The target is the ankyrin repeat-containing protein YGL242C from Hanseniaspora, possibly just one domain of it. The site is a surface of helices and connecting loops, mostly toward its C-terminal end, and the binder is a 64-residue helical miniprotein.

Target sequence: MSTEDSQGASFQEQLLSIPNLDNLSLFQTIEKEINDAEKFSSLINSSKNVQGLPFLYLLCYKAAWDTLNYILDSDTIMLNDEVLTDDINKDSCIHGLMKYCVEEDDVSFAKYILENLIECGFNVKIKNANNLTPLDYYLQKNGNKPDEVVDVLMSTEFKNDIDEGIEIDEFDE

Starting binder: MLSEDEEDEAFFELFLAAYLAGRDTGMSPKERMKAVLASMSPEGRRRFLERLERYRDDRKRRRR

A model of the two together, with the target as the first chain:
Amino acid sequence: MSTEDSQGASFQEQLLSIPNLDNLSLFQTIEKEINDAEKFSSLINSSKNVQGLPFLYLLCYKAAWDTLNYILDSDTIMLNDEVLTDDINKDSCIHGLMKYCVEEDDVSFAKYILENLIECGFNVKIKNANNLTPLDYYLQKNGNKPDEVVDVLMSTEFKNDIDEGIEIDEFDE
Amino acid sequence: MLSEDEEDEAFFELFLAAYLAGRDTGMSPKERMKAVLASMSPEGRRRFLERLERYRDDRKRRRR
Repeated sequence: MSTEDSQGASFQEQLLSIPNLDNLSLFQTIEKEINDAEKFSSLINSSKNVQGLPFLYLLCYKAAWDTLNYILDSDTIMLNDEVLTDDINKDSCIHGLMKYCVEEDDVSFAKYILENLIECGFNVKIKNANNLTPLDYYLQKNGNKPDEVVDVLMSTEFKNDIDEGIEIDEFDE
Repeated sequence: MLSEDEEDEAFFELFLAAYLAGRDTGMSPKERMKAVLASMSPEGRRRFLERLERYRDDRKRRRR
């Protein structure tokens, strides 16, 4: 990798420019230039903008699906889905996706992205600084209106409870 | 007769409102789920759990 620093943007600065326009081409260029999956994964998981927003959070909040899907399909990129925004908010990337869903009123696309994150093992139970899981956050913002995003979040959050702690027979009669 | 979708939506909205309200009393998500389920009729509980089963995802976490 070149160490000449005569040009402008660092890899971190370039990476953080990707989510706004879903610039997969730039993402892949950085990947090739680094040419080291462990290093690239470390960059992805540690990069935050000046507001303390992690790269993964920004991908979700901007619904940058081309880049996100490429990462999720990778055999070599290892994500840390528990990287949080700054200490004031402590939002997970799924909180960011819920923010997208509420602001853009785009349940269908948010559900689609959410299902893919869950398939990859993302943690839907992370609480932010206000003690809100993504489900709590979404319900608070959407006025408790049922929709497919709520269905996916609720069934996922209580998956283990259904299997272990909420026995169907417990409510017999 | 109301459509099943209209009945399900109204029922689930009441559940969600009660579930979120439980947060204000300091209950964990699991405690809130159990409390709202315990307040339902047996038919209501079965209907809700059936809805959750349709959306359950058993897929493994991505390797780290």

Every structure here is modelled, so read each effect on binding as a prediction. Each mutant is made from the working design, the best so far, and compared with it. Residues numbered up to 64 are the binder's, and higher numbers are the target's.

## Mutant 1: R51E

Problem: Up, down or flat: how does R51E, in the binder's third helix, affect predicted binding?

Solution: Down. Arg51 forms a salt bridge with the target's Asp151, whereas glutamate puts a like charge beside it, and repulsion is a plausible cause. The binder shifts, gaining a salt bridge to Glu170 but losing packing against Leu139, Val150 and Met154. Arg51 stays.

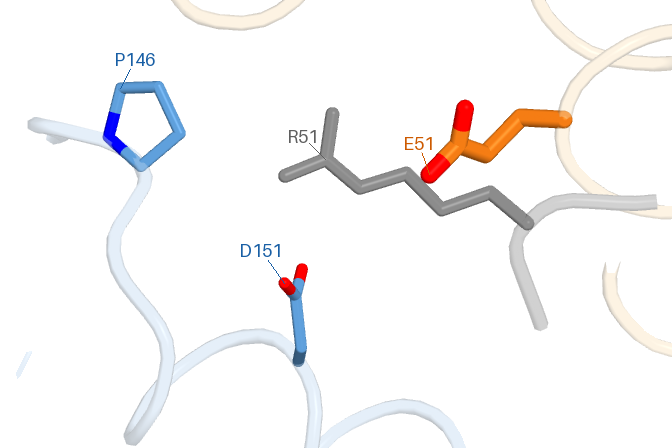
R51E near Pro146 and Asp151, with the old side chain gray, the new one orange and target residues blue. These views use one predicted model apiece and draw its polar contacts as dashes; the discussion ignores those that don't recur across predictions.

## Mutant 2: R45F

Problem: Assume R45F is introduced in the third helix. Is binding predicted to drop?

Solution: Yes, steeply. Arg45 has no steady contact with the target, yet with phenylalanine the binder cannot be placed reliably. The contacts do not explain this. We keep arginine.

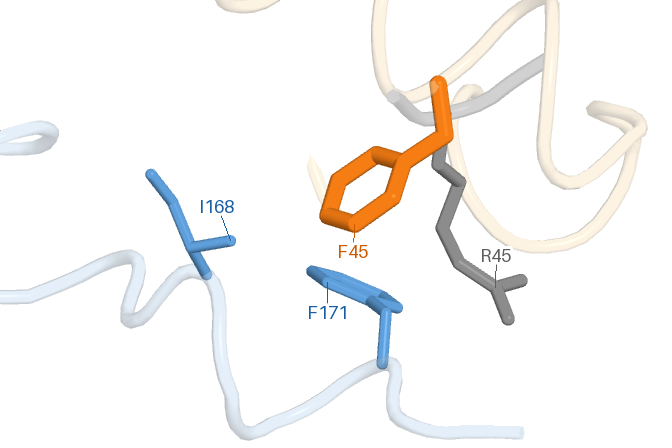
R45F overlaid on the earlier pose, near Ile168 and Phe171.

## Mutant 3: M33Q

Problem: After M33Q, in the second helix, does the modelled binder hold the target more or less avidly?

Solution: Far less avidly, it seems. Met33 lies against the target's Met154 and Phe158, while the mutant has no dependable pose. Glutamine is similar in length, but its polar amide probably suits this greasy patch poorly. Met33 remains.

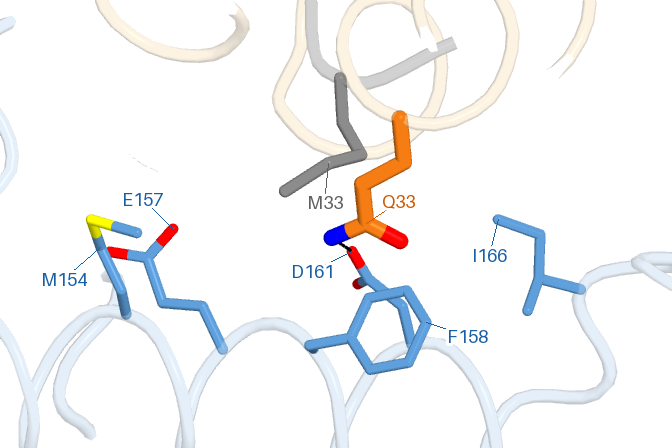
M33Q with Met154, Phe158 and Asp161.

## Mutant 4: L37I

Problem: Following L37I, also in the second helix, how does predicted binding compare with the working design's?

Solution: It is comparable. Leu37 touches the target's Ile166, and isoleucine, which branches nearer the backbone, makes no lasting contact. That touch apparently contributes little. The replacement is not adopted.

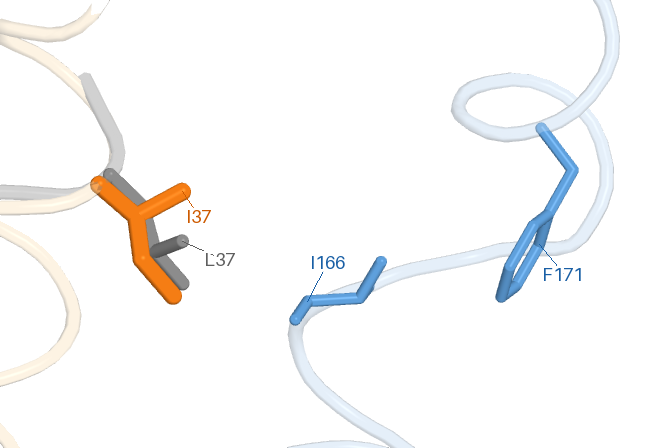
L37I beside Ile166 and Phe171.

## Mutant 5: R23I

Problem: Can you tell me whether predicted binding gets worse or better with R23I, in the first helix?

Solution: Better, most likely. Arg23 hydrogen-bonds to the backbone of the target's Asn130 and rests on Leu132. Isoleucine gives up the bond but packs against both Leu132 and Asp136, so a compact nonpolar group may fit better than a long, flexible, charged one. Other contacts rearrange too, including a new hydrogen bond from the backbone of Glu13 to Asn144. R23I enters the working design.

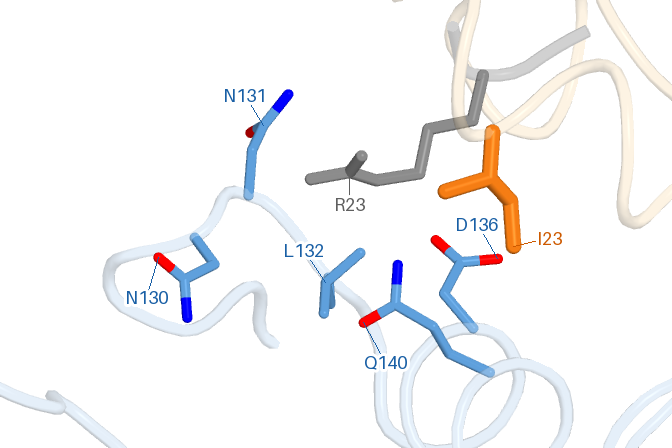
R23I with Asn130, Leu132 and Asp136.

## Mutant 6: E9Q and L16V

Problem: Do E9Q and L16V, both in the first helix, bring about stronger predicted binding?

Solution: No, it roughly matches the working design's. Glu9 only grazes the target's Pro146, whereas glutamine hydrogen-bonds to that residue's backbone. Leu16 reaches Leu139, Asn144, Pro146, Val150 and Met154, but the shorter valine retains only Leu139 and Pro146. Gains and losses may cancel, though we cannot separate the two effects. Neither replacement is kept.

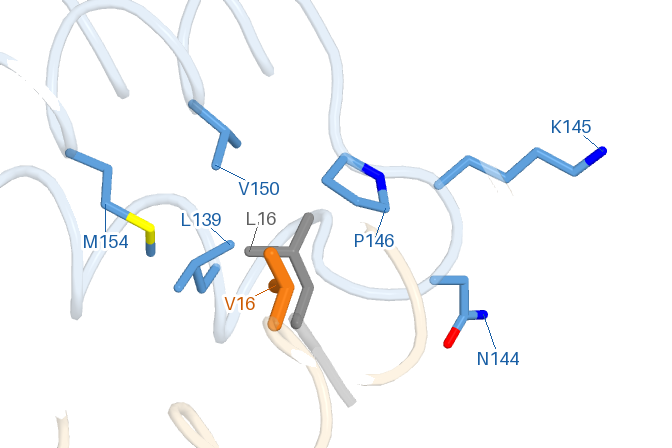
L16V among Leu139, Asn144, Pro146, Val150 and Met154.

## Mutant 7: F12Y and F15I

Problem: With F12Y and F15I together in the first helix, is predicted binding up, down or flat?

Solution: Sharply down. Phe12 covers the target's Pro146, Val150 and Met154, and Phe15 also meets Met154. The mutant finds no convincing placement. An added hydroxyl at 12 or a β-branched side chain at 15 could disturb this cluster, and either might be responsible. Both phenylalanines stay.

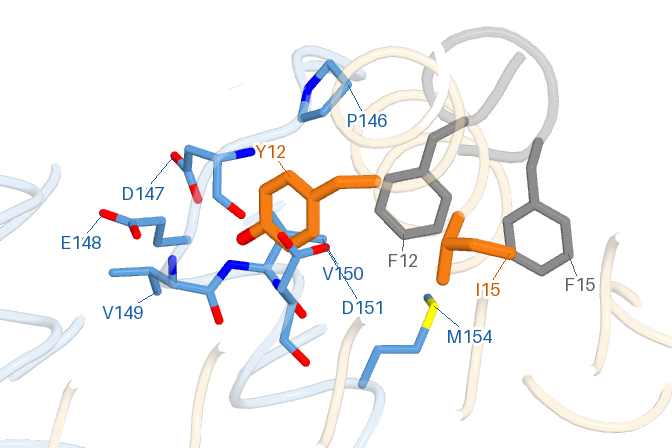
F12Y and F15I overlaid on the earlier pose, near Pro146, Val150 and Met154.

## Mutant 8: E13A and L16V

Problem: Suppose we introduce E13A and L16V in the first helix. Is binding predicted to drop?

Solution: Yes. Alanine still touches the target's Pro146, as Glu13 does, but the backbone hydrogen bond to Asn144 disappears. Val16 reaches only Leu139 and Asn144, and Ala17 loses contact with Asn144. Shrinking both side chains probably loosens the grip on this loop. L16V is tolerated alongside E9Q, which casts suspicion on E13A without isolating it. We discard the pair.

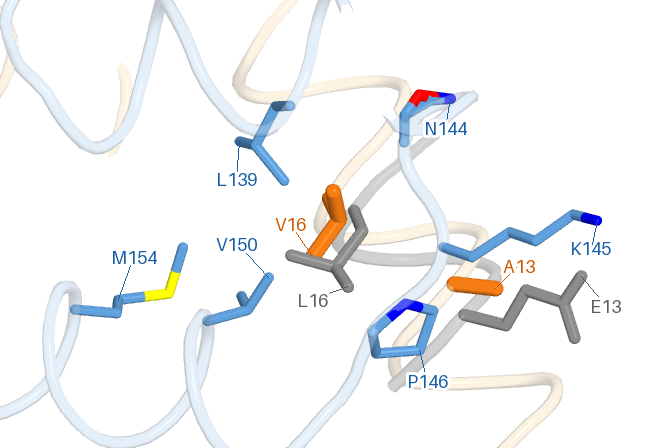
E13A and L16V with Leu139, Asn144 and Pro146.

## Mutant 9: E13N

Problem: After E13N alone, does the modelled binder bind more or less avidly?

Solution: Much less avidly, it seems. Glu13 sits against the target's Asn144 and Pro146, and with asparagine no trustworthy pose emerges. Glutamate's length or charge may matter near Lys145, since alanine also lacks both. Asparagine is a poor helix former as well. Glu13 is retained.

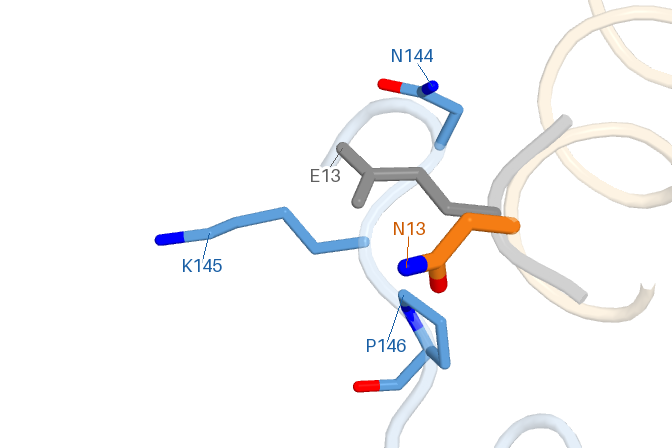
E13N overlaid on the earlier pose, beside Asn144, Lys145 and Pro146.

## Mutant 10: E31N

Problem: Following E31N, in the second helix, how does predicted binding compare with the working design's?

Solution: It is about equal. Neither side chain contacts the target consistently, which probably explains the indifference. The backbone bond from Glu13 to the target's Asn144 vanishes here too, so that bond seems dispensable. The working design is unchanged.

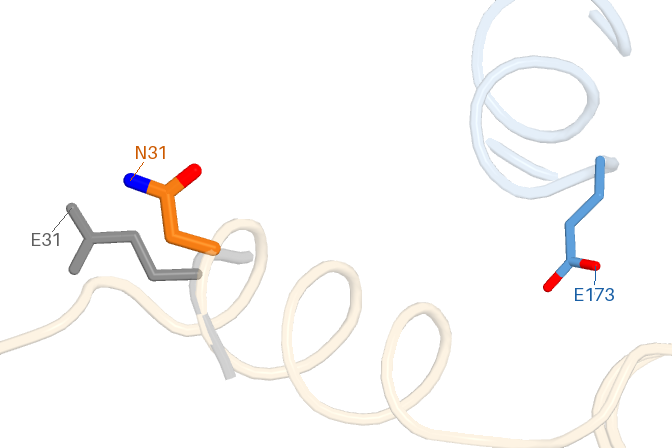
E31N with the target's Glu173.

## Mutant 11: R51G

Problem: Does predicted binding get worse or better with R51G, in the third helix?

Solution: Worse, most likely. Glycine removes the salt bridge to the target's Asp151 and puts no contact in its place. A new bridge between Glu13 and Lys145 does not make up the difference. Both reversing and removing the charge hurt, suggesting that the pairing itself is useful, though glycine may also loosen the helix. Arg51 stays.

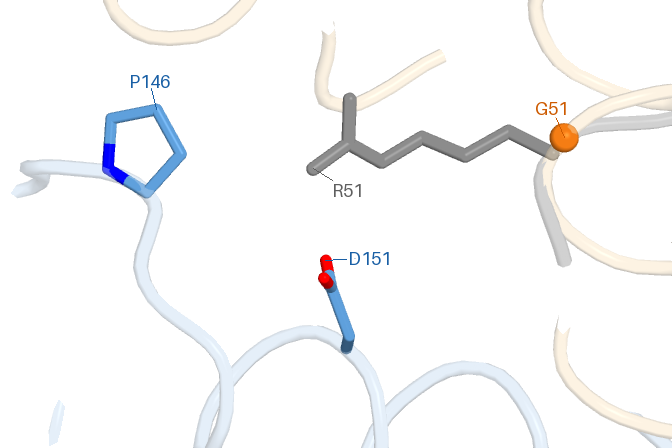
R51G near Pro146 and Asp151.

## Mutant 12: F15M

Problem: Does F15M, in the first helix, bring about stronger predicted binding?

Solution: No, it weakens greatly. Phe15 leans on the target's Met154, and the methionine mutant has no reliable pose. Being nonpolar is evidently not enough here. A flat ring may help support the binder's own shape, but the contacts cannot tell us. F15M is set aside.

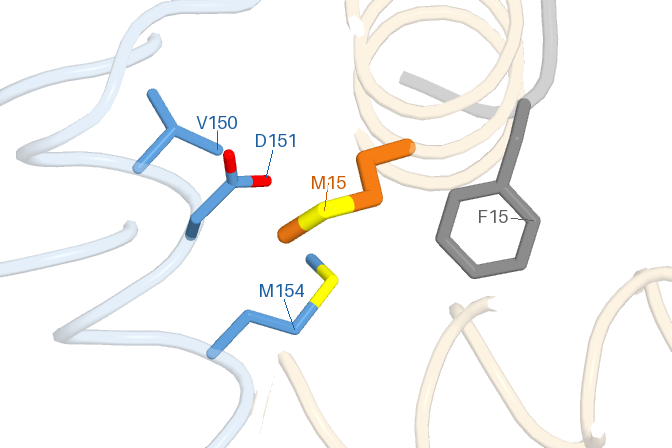
F15M overlaid on the earlier pose, near Val150, Asp151 and Met154.

## Mutant 13: F15H and E53P

Problem: Up, down or flat: what happens to predicted binding with F15H in the first helix and E53P in the loop after the third?

Solution: Up. Histidine keeps a ring at 15 but loses the contact with the target's Met154. Glu53 touches Ile162, whereas proline settles against Asp151 and Ser155, with a backbone hydrogen bond to Ser155. The pose shifts, and Arg51 now packs against Asp151 too. Proline may stiffen the loop in a useful shape, but neither replacement is tested alone, so they share the credit. Both join the working design.

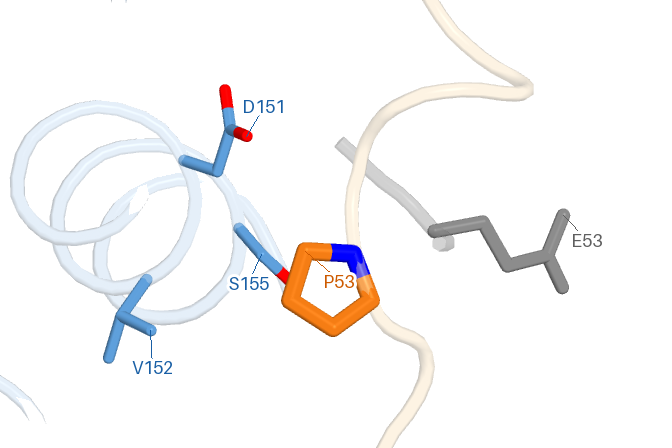
E53P with Asp151, Val152 and Ser155, the old binder overlaid on the new pose.

## Mutant 14: M33Q

Problem: Assume M33Q is introduced into this updated working design. Is binding predicted to drop?

Solution: Yes, severely. Met33 still rests on the target's Met154 and Phe158, and glutamine again leaves the placement uncertain. The same result in two backgrounds strengthens the inference that this position needs a nonpolar side chain. We drop the replacement.

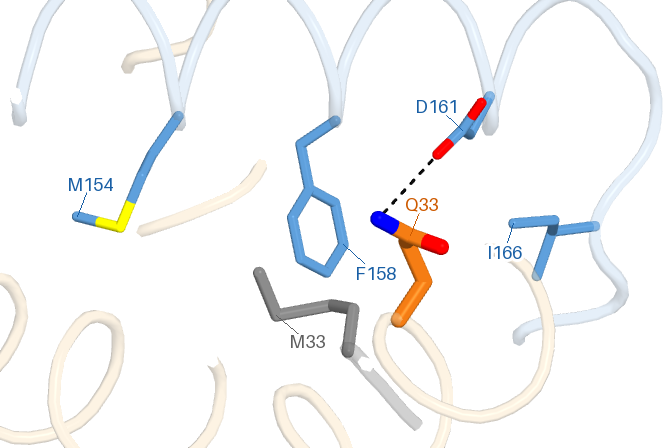
M33Q with Met154, Phe158, Asp161 and Ile166.

## Mutant 15: Y19M and R62Q

Problem: After Y19M in the first helix and R62Q in the tail, is modelled binding more or less avid?

Solution: Far less avid, it seems. Tyr19 spreads over the target's Leu135, Leu139 and Phe158, while Arg62 just brushes Leu72 and Asp73. The mutant yields no credible pose. Losing the broad aromatic ring is the likelier cause, although the lost charge cannot be excluded. Neither replacement is carried forward.

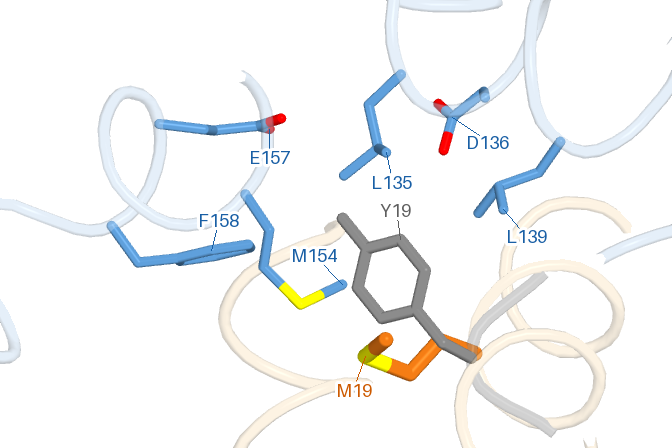
Y19M overlaid on the earlier pose, with Leu135, Leu139 and Phe158.

## Mutant 16: L20N

Problem: Following L20N, in the first helix, how does predicted binding compare with the working design's?

Solution: It is much worse. Leu20 nestles against the target's Asp136, Leu139 and Gln140, and with asparagine the binder cannot be positioned reliably. Two of those neighbors are polar, but leucine probably uses their carbon stems, together with Leu139, as a packing surface that an amide suits poorly. Leu20 stays.

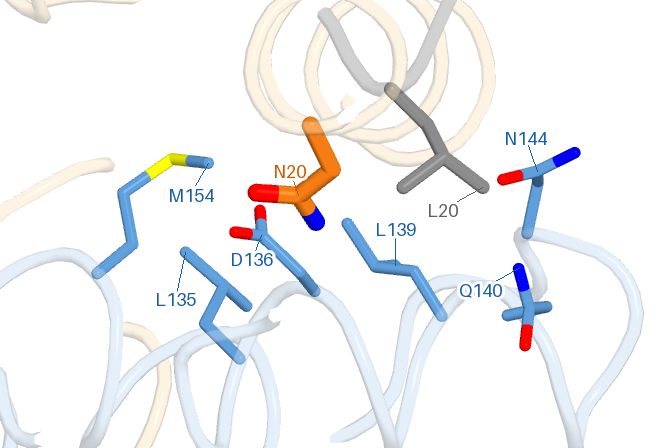
L20N overlaid on the earlier pose, with Asp136, Leu139 and Gln140.

## Mutant 17: M33F

Problem: Can you tell me whether predicted binding gets worse or better with M33F, in the second helix?

Solution: Better, most likely. Phenylalanine keeps methionine's contacts with the target's Met154 and Phe158 and extends to Asp161 and Ile162, while Lys34 loses its touch on Phe171. The larger ring seems to fill this mostly nonpolar patch more completely, consistent with glutamine's poor showing. M33F enters the working design.

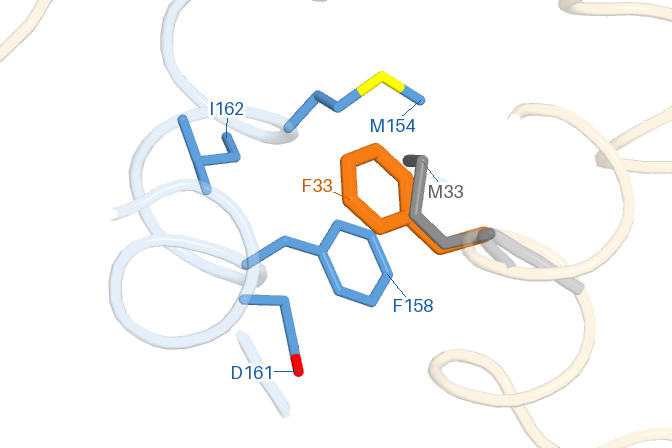
M33F against Met154, Phe158, Asp161 and Ile162.

## What the target asks of a binder

The best design carries F15H, R23I, M33F and E53P. It is predicted to bind far better than the starting binder, with a confidently modelled interface.

Final binder: MLSEDEEDEAFFELHLAAYLAGIDTGMSPKERFKAVLASMSPEGRRRFLERLPRYRDDRKRRRR

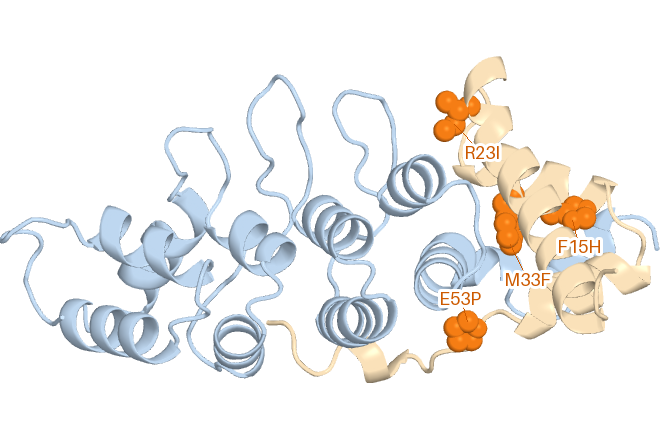
The final complex, with the target pale blue, the binder pale orange and the changed side chains as orange spheres.

The predictions favor a nonpolar center over the target's Leu135, Leu139, Met154 and Phe158. The binder covers it with Leu16, Tyr19, Leu20 and Phe33, flanked by Phe12 on Pro146 and a compact Ile23 against Asp136. Position 33 does best with a large hydrophobic ring, while valine at 16 is tolerated in one pairing only.

Around that center, the models favor a positive charge at 51 facing Asp151, glutamate at 13 beside the Asn144 loop, and Pro53 against Ser155 in combination with His15. Lys30, Arg32 and Arg62 also form salt bridges with target aspartates, though their value is not tested individually. Positions 31 and 37 accept the modest replacements tried.

The predictions argue against polar amides at 20 and 33, glutamate or glycine at 51, asparagine at 13, methionine at 15 and phenylalanine at 45. They also counsel caution in replacing Phe12 or Tyr19, each changed only as part of a pair that fares much worse.